# Replacements in a minibinder against an Enterococcus HicB-like antitoxin

The binder covers a surface where a helix bearing acidic and hydrophobic side chains lies beside a strand and neighboring loops. This surface belongs to the target, an Enterococcus protein containing a HicB-like antitoxin domain. All structures and binding outcomes here are computed rather than measured.

Target sequence: MLLYPAVFTQGECYITVTFPDIPSAITQGETQEEAFEIVQEVLGFALEDYEKHPKASDIVELQKQHPESTIAVIGIDMAVYNRKYHSKKTPLCSKITVKEVPKLL

Starting binder sequence: SPFEKLARVLEELEKEYKQGPRFFAFIQQQLEQVKEAGEYSELAHRRMKKLLKHLEEHGDEADRKLIEYVEVIIEIFDEMKQ

The predicted pose of the binder on its target:
């Protein structure tokens, strides 16, 4: 089980979630509940890049640095994460792809 | 230039999603860092390939359009690498 503090910052329409110790773990949600639902996926995805996982920051110090944000400790078990995101059924990604995005600009 | 292509892809992505999908902020962050540095990033390239695999294995129809954007980004990075 890895534990990292996350900074939840309310914007006009979205809550932005960042991890000071894992800069590439960034996401947003329309509500706090939505942000919590997706944060573990984003954190786990970012942690895959690390051979040695970073040390977690002190939550008390982070709260002082972010007085208008909510600081929450997010836990992740990478074995559970890997079973969820690497053992799912292969999508029905047949080669039926409609290219609606502009090709090389 | 490939950097102009990345800027256009980011612009189109922002028009499409406005802050939409759960990896939008991650993609935006990676592309902005490459744009600011003005040089090829192997890390960003590898991260986009990993994201593509993750999204494809997820099987979510809502991710299909995002997958197309990520594929274009990877093609641009392939061009930069050469």
């Amino acid at each position: 089980m890895l534990l990292y503090p996350a900074v939840f910052t309310q914007g006009e329409c979205y809550i932005t979630v960042t991890f000071p110790d894992i800069p590439s773990a960034i996401t947003q949600g329309e509500t706090q509940e939505e942000a919590f639902e997706i944060v573990q996926e984003v954190l786990g995805f970012a942690l895959e890049d690390y051979e040695k996982h970073p040390k977690a920051s002190d939550i008390v110090e982070l709260q002082k640095q972010h007085p208008e944000s909510t600081i929450a400790v997010i836990g992740i078990d990478m074995a559970v994460y890997n079973r969820k995101y690497h053992s799912k059924k292969t999508p029905l990604c047949s080669k039926i792809t409609v290219k609606e995005v502009p090709k090389l600009l | 230039s490939p950097f102009e292509k990345l800027a256009r892809v980011l612009e189109e992505l922002e028009k499409e999603y406005k802050q939409g999908p759960r990896f939008f902020a991650f993609i935006q962050q990676q592309l902005e860092q490459v744009k600011e540095a003005g040089e090829y990033s192997e890390l960003a390239h590898r991260r986009m390939k990993k994201l593509l695999k993750h999204l494809e294995e997820h099987g979510d129809e809502a991710d299909r359009k995002l997958i197309e954007y990520v594929e274009v980004i990877i093609e641009i990075f392939d061009e930069m690498k050469q």

The 82-residue helical starting design is the first lead, and each mutant is made from and compared with the current lead. Residues belong to the binder unless assigned to the target.

## 1. Q19H and Y69F

Given Q19H and Y69F, the mutant is expected to bind about as well as the current lead. Loop residue 19 gives up packing against target Tyr14 and only grazes target Glu34, while residue 69 in helix 4 leaves target Val101. The binder shifts, and new contacts from Pro21 and Ala25 may compensate.

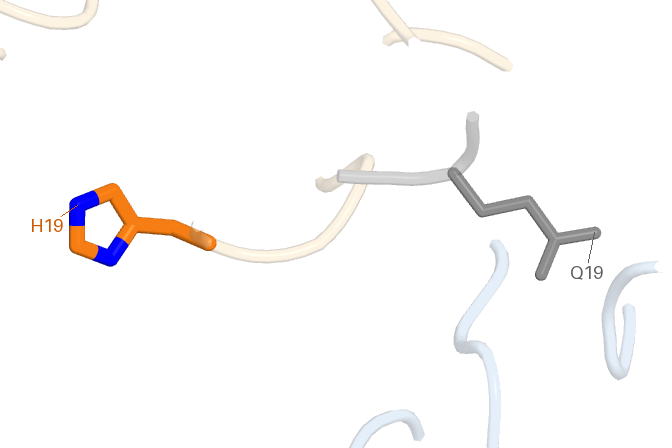
Q19H, with the old binder overlaid on the new pose, shows the old side chain in gray and the new in orange, with no target residue (blue elsewhere) near enough to draw. Only one of the repeated predictions is pictured each time, with dashes for its possible hydrogen bonds; the description keeps to bonds found in a majority of the models.

## 2. E68D and E75D

The predictions make E68D with E75D a non-event for binding. Both helix 4 side chains shorten but keep their charge. Residue 68 still rests against target Val101, and residue 75 has no lasting target contact in either form.

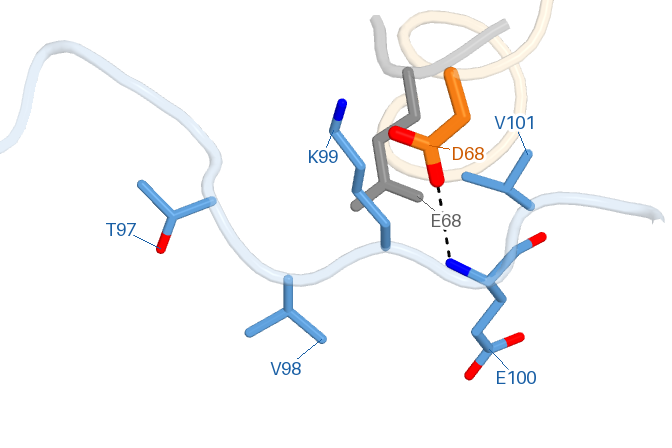
E68D is shown with target residues Thr97 through Val101.

## 3. Q29F and H58N

For predicted binding, Q29F with H58N is neutral. In helix 2, Phe29 exchanges a hydrogen bond to the backbone of target Pro23 for packing against target Pro23 and Ser24. In helix 3, Asn58 stays against target Tyr85 and adds a hydrogen bond to its backbone. The pose shifts, and gains may offset losses.

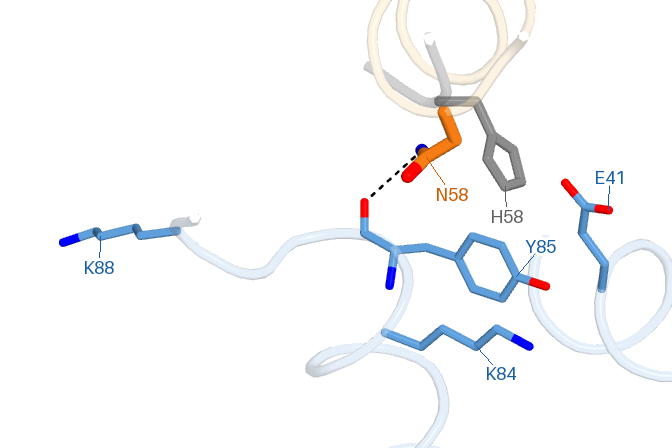
H58N is shown with target Glu41, Lys84, Tyr85 and Lys88.

## 4. F24W and E57D

F24W with E57D is modeled as probably a neutral change. Phe24 in helix 2 only brushes target Gln28, as Glu57 in helix 3 does target Tyr85 and Pro91. Neither new side chain holds a contact, but there appears to be little to lose.

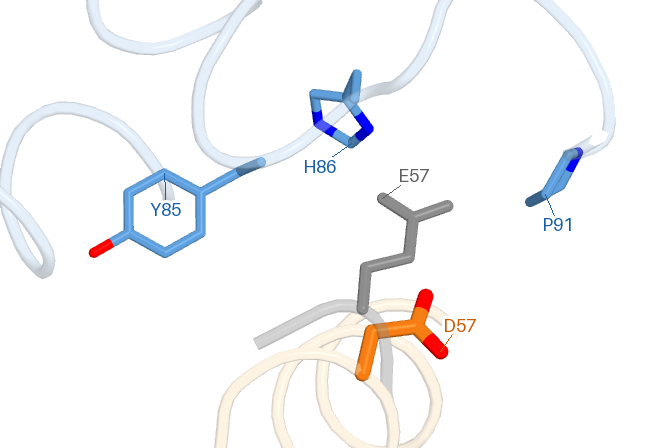
E57D is shown with target Tyr85, His86 and Pro91.

## 5. F24S and R47T

Computed binding for F24S with R47T is far weaker. The mutant cannot be placed reliably on the target, so its contacts are unknown. Threonine cannot reproduce the salt bridge from Arg47 in helix 3 to target Asp49. That is a plausible cause, although serine at 24 could also destabilize helix 2.

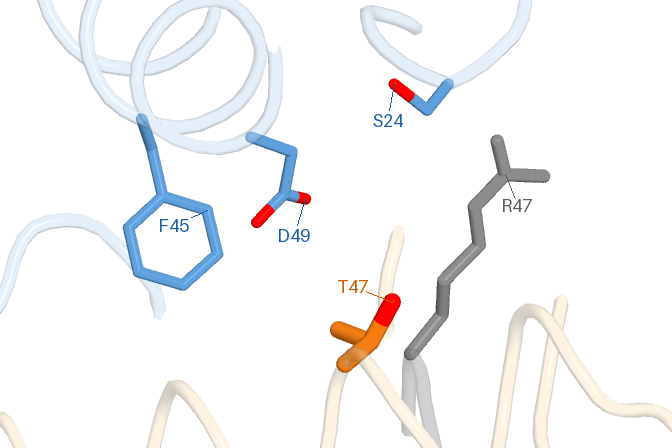
R47T is shown with target Ser24, Phe45 and Asp49.

## 6. E56W and Y69V

Once E56W and Y69V are made, the binder is predicted to grip about as tightly as the current lead. Residue 56 in helix 3 remains at the fringe, near target Pro91, despite its added bulk. Val69 loses the packing against target Val101, which again seems dispensable.

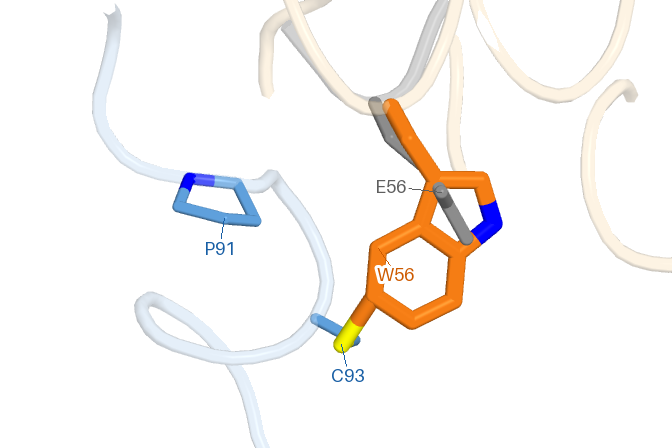
E56W is shown with target Pro91 and Cys93.

## 7. R22F and Q29F

Given R22F and Q29F, binding is expected to fall far short of the current lead's. Loop residue 22 keeps its backbone hydrogen bond to target Thr27 and reaches target Val42, but loses its salt bridge to target Glu41. Neighboring Phe23 loses contact with target Glu41 and Val42. Phe29 again trades its hydrogen bond for packing, a change tolerated in mutant 3, so R22F is the likelier cause.

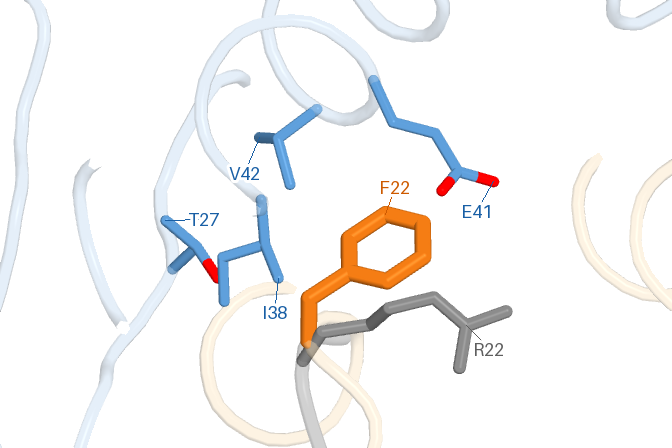
R22F is shown with target Thr27, Ile38, Glu41 and Val42.

## 8. A25L and K50R

The predictions make A25L with K50R a gain for binding, and this mutant becomes the current lead. In helix 2, Leu25 extends alanine's coverage of target Ile26 and Thr27 to target Gln28. In helix 3, Arg50 keeps lysine's contacts with target Phe45 and salt bridges to target Glu48 and Asp49, and adds packing against that glutamate. Both larger side chains may fill the interface better, but their contributions cannot be separated.

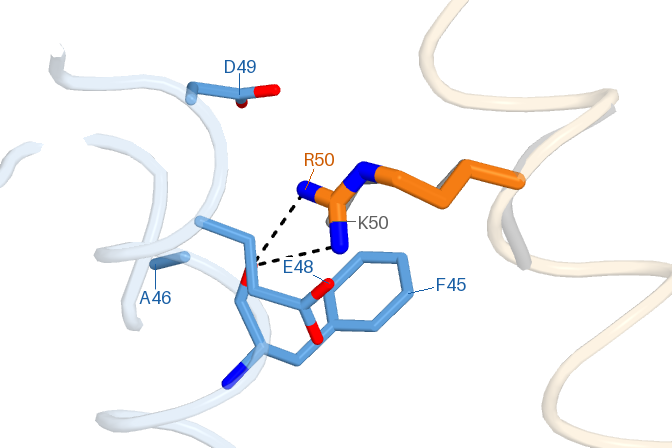
K50R is shown with target Phe45, Ala46, Glu48 and Asp49.

## 9. E57F, G59I and I76D

For predicted binding, the combination of E57F, G59I and I76D is strongly detrimental. Residue 57 moves from target Pro91 to target Lys84 and Tyr85. The shifted binder gains some contacts, but Gln19 loses others and Arg22 no longer packs against target Glu41. Positions 59 and 76 hold no target contact before or after, so removing a loop glycine or charging a hydrophobic helix 4 position may disturb the binder's fold.

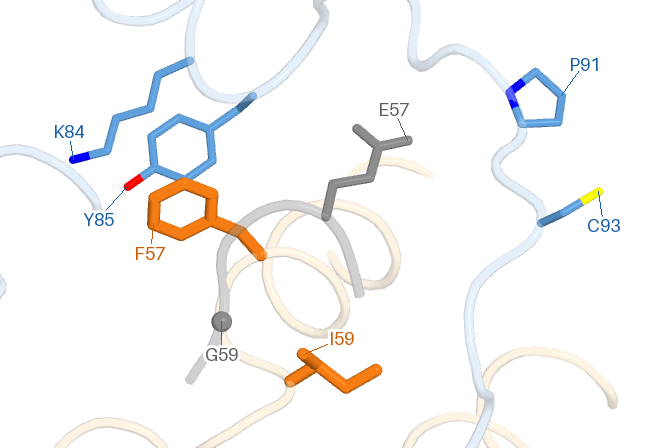
E57F and G59I are shown with target Lys84, Tyr85, Pro91 and Cys93.

## 10. Q19K, F23Y and D60L

Together, Q19K, F23Y and D60L are modeled as probably neutral. Lys19 adds a salt bridge to target Glu30. Tyr23 preserves the ring's packing against target Glu41, Val42 and Phe45 and adds a hydrogen bond to the glutamate, while loop residue 60 stays off the interface. The new polar contacts may only repay the cost of displacing water.

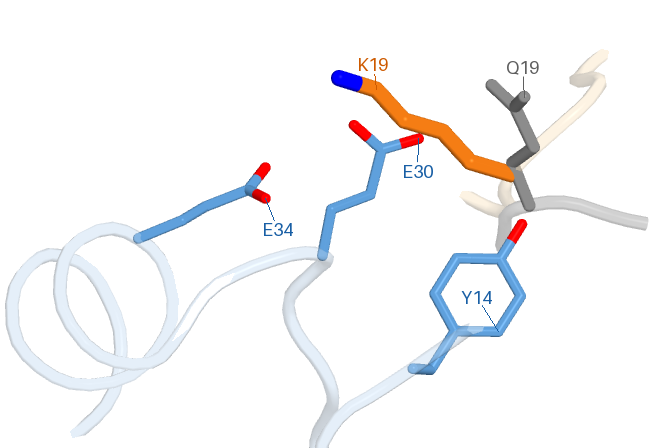
Q19K is shown with target Tyr14, Glu30 and Glu34.

## 11. R50L and E56Q

Computed binding for R50L with E56Q is much weaker, and no dependable complex emerges. Leucine cannot form the salt bridges that Arg50 makes with target Glu48 and Asp49. Because Glu56 only skims the target and its replacement is tolerated in mutant 6, the lost positive charge is the more likely explanation.

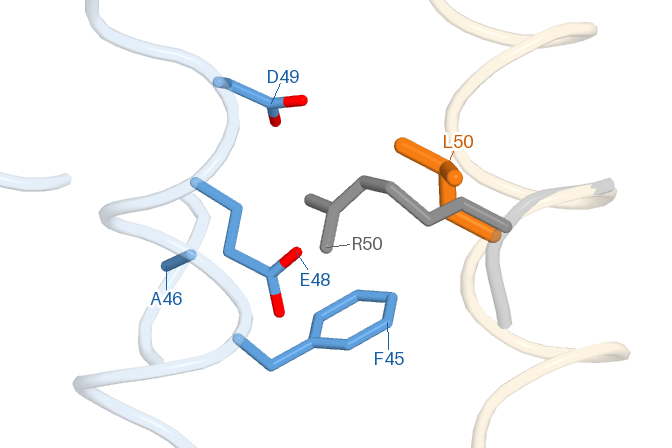
R50L, overlaid on the earlier design's pose, is shown with target Phe45, Glu48 and Asp49.

## 12. K18L and R47A

Once K18L and R47A are made, the predicted grip is far looser, and the binder's placement is uncertain. In the current lead, loop residue Lys18 makes a backbone hydrogen bond to target Tyr14, and Arg47 pairs with target Asp49. A second large loss involving Arg47 points toward that salt bridge, though neither mutant isolates it.

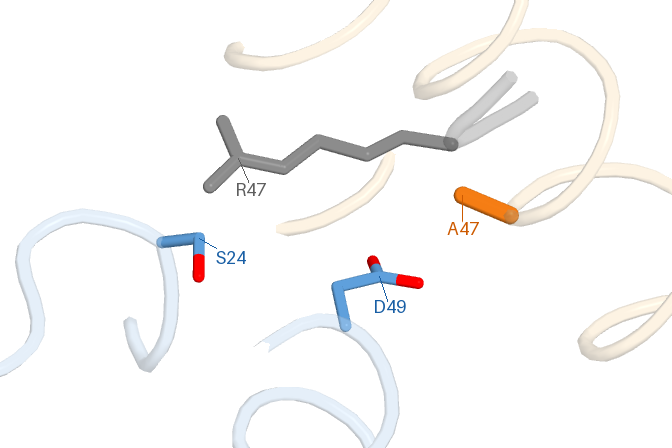
R47A is shown with target Ser24 and Asp49.

## 13. K18L and F24R

Given K18L and F24R, the mutant is expected to surpass the current lead in binding, and it takes that role. The contacts do not explain the gain: Leu18 loses the hydrogen bond to target Tyr14, Gln19 also loses contacts, and Arg24 grazes target Gln28 just as phenylalanine does. The presence of K18L here further implicates R47A in mutant 12.

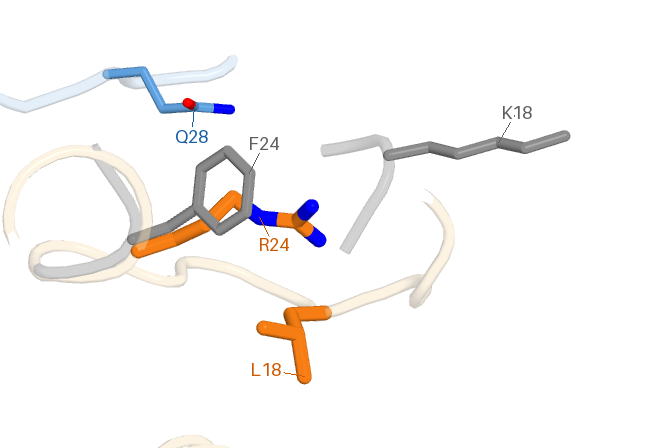
K18L and F24R are shown with target Gln28, with the old binder overlaid on the new pose.

## 14. R22K, L25T and H58F

The predictions make R22K, L25T and H58F together a loss for binding. Lys22 retains arginine's contacts. Thr25 hydrogen-bonds to target Gln28, but its packing shrinks to target Ile26 alone. Phe58 lies against target Tyr85 and Lys88, without the bond histidine makes to that tyrosine's backbone. The losses at 25 or 58 may therefore be responsible, despite new helix 1 contacts with the target's C-terminus.

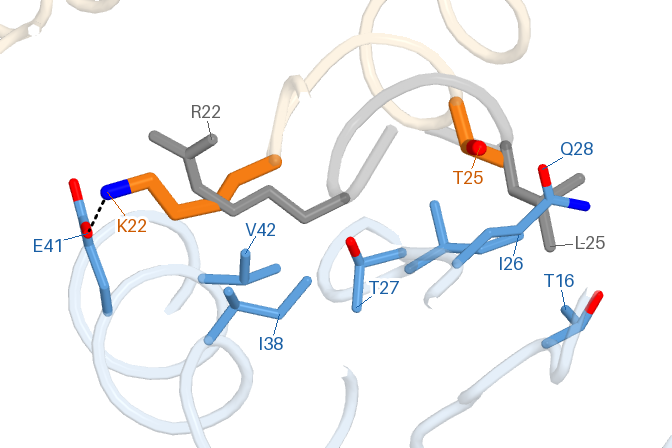
R22K and L25T are shown with target Ile26, Thr27, Gln28, Ile38 and Glu41.

## 15. Q29W, R50W and H58I

For predicted binding, the combination of Q29W, R50W and H58I is severely detrimental, leaving no trustworthy pose. The original side chains hydrogen-bond to the target backbone at Pro23, Phe45 and Tyr85, respectively. Removing the Arg50 salt bridges offers an explanation consistent with mutant 11, although all three replacements could contribute.

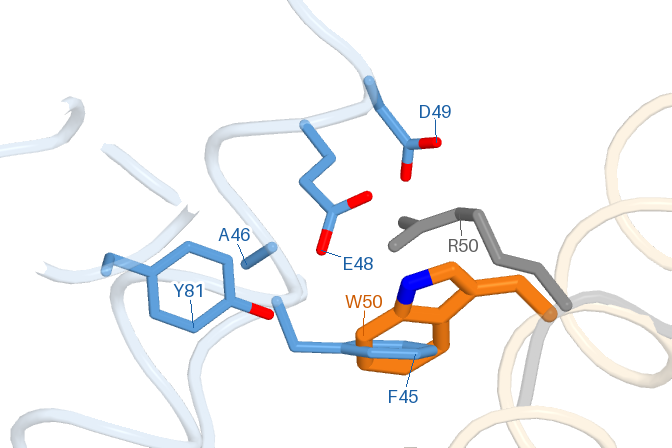
R50W, overlaid on the earlier design's pose, is shown with target Phe45, Glu48, Asp49 and Tyr81.

## 16. Y17Q, L18K and R22K

With Y17Q, L18K and R22K, the mutant is modeled as probably a better binder and becomes the current lead. Loop residue 17 exchanges a marginal contact with target Glu30 for a backbone hydrogen bond to target Tyr14, which residue 18 still only brushes. Lys22 loses packing against target Glu41 but keeps the salt bridge. The pose shifts, and Pro21 gains a backbone hydrogen bond to target Thr27. The loop may be better seated, though no single replacement can be credited.

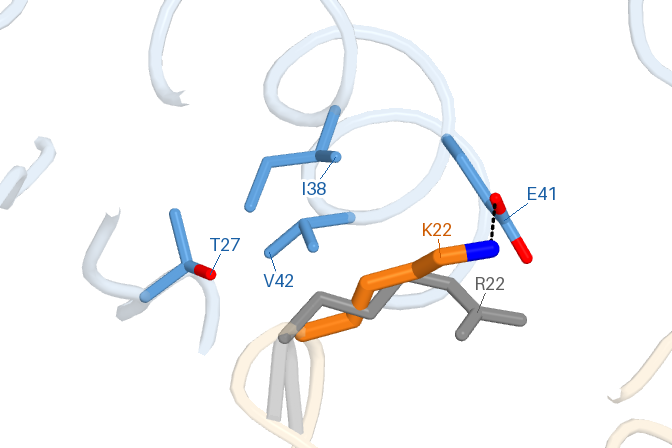
R22K is shown with target Thr27, Ile38, Glu41 and Val42.

## 17. Q17R and H54R

Computed binding for Q17R with H54R is essentially unaltered, so the current lead stands. Arg17 keeps the backbone bond to target Tyr14 and adds packing there. In helix 3, Arg54 stays against target Phe45 and Tyr85, replacing histidine's hydrogen bond to target Glu41 with salt bridges to target Glu41 and Glu48 and a hydrogen bond to target Tyr81. Desolvating and ordering the arginines may cancel these gains.

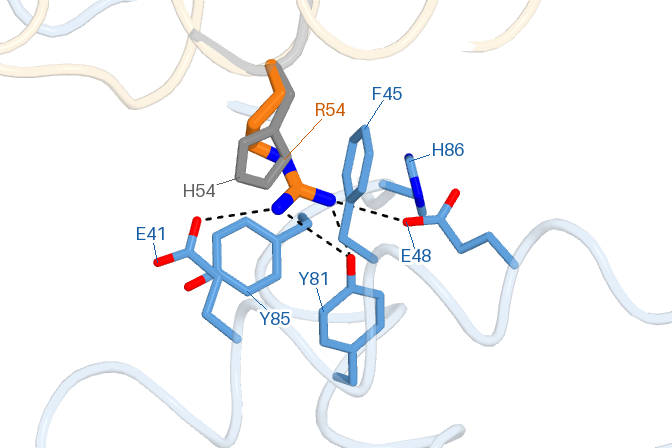
H54R is shown with target Glu41, Phe45, Glu48, Tyr81 and Tyr85.

## The final design and the target's preferences

Mutant 16 is the best design overall and is predicted to bind far better than the start. It carries Y17Q, R22K, F24R, A25L and K50R, with position 18 restored to lysine.

Final binder sequence: SPFEKLARVLEELEKEQKQGPKFRLFIQQQLEQVKEAGEYSELAHRRMKRLLKHLEEHGDEADRKLIEYVEVIIEIFDEMKQ

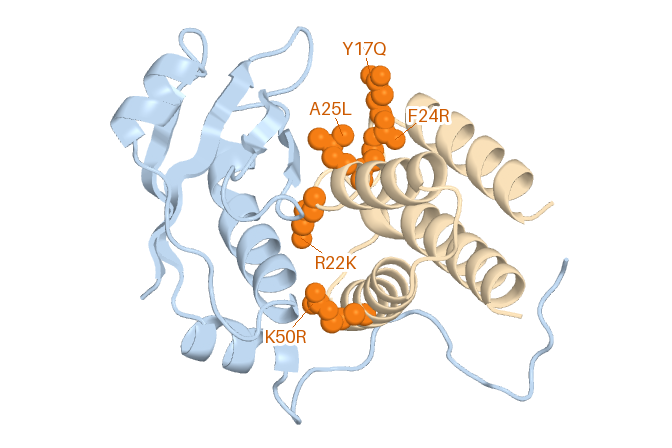
The final complex shows the target in pale blue and the binder in pale orange, with side chains that differ from the start as orange spheres.

The predictions favor a hydrophobic center bordered by positive charges. Phe23, Phe26, Leu51 and His54 gather around target Phe45, although positions 26 and 51 are untested. Lysine or arginine at 22 pairs with target Glu41, Arg47 with target Asp49, and Arg50 with target Glu48 and Asp49. Along the target strand, the favored designs place leucine at 25, while the preceding loop makes backbone hydrogen bonds to target Tyr14 and Thr27.

In the combinations tested, tyrosine at 23 and arginine at 54 are tolerated, but their extra polar contacts bring no predicted gain, and neither do changes at peripheral positions 56, 68 and 69. Replacements that could disturb the fold warrant caution even away from the interface. Above all, the predictions favor keeping the positive charges at 22, 47 and 50, since every mutant lacking one is computed to bind far more weakly.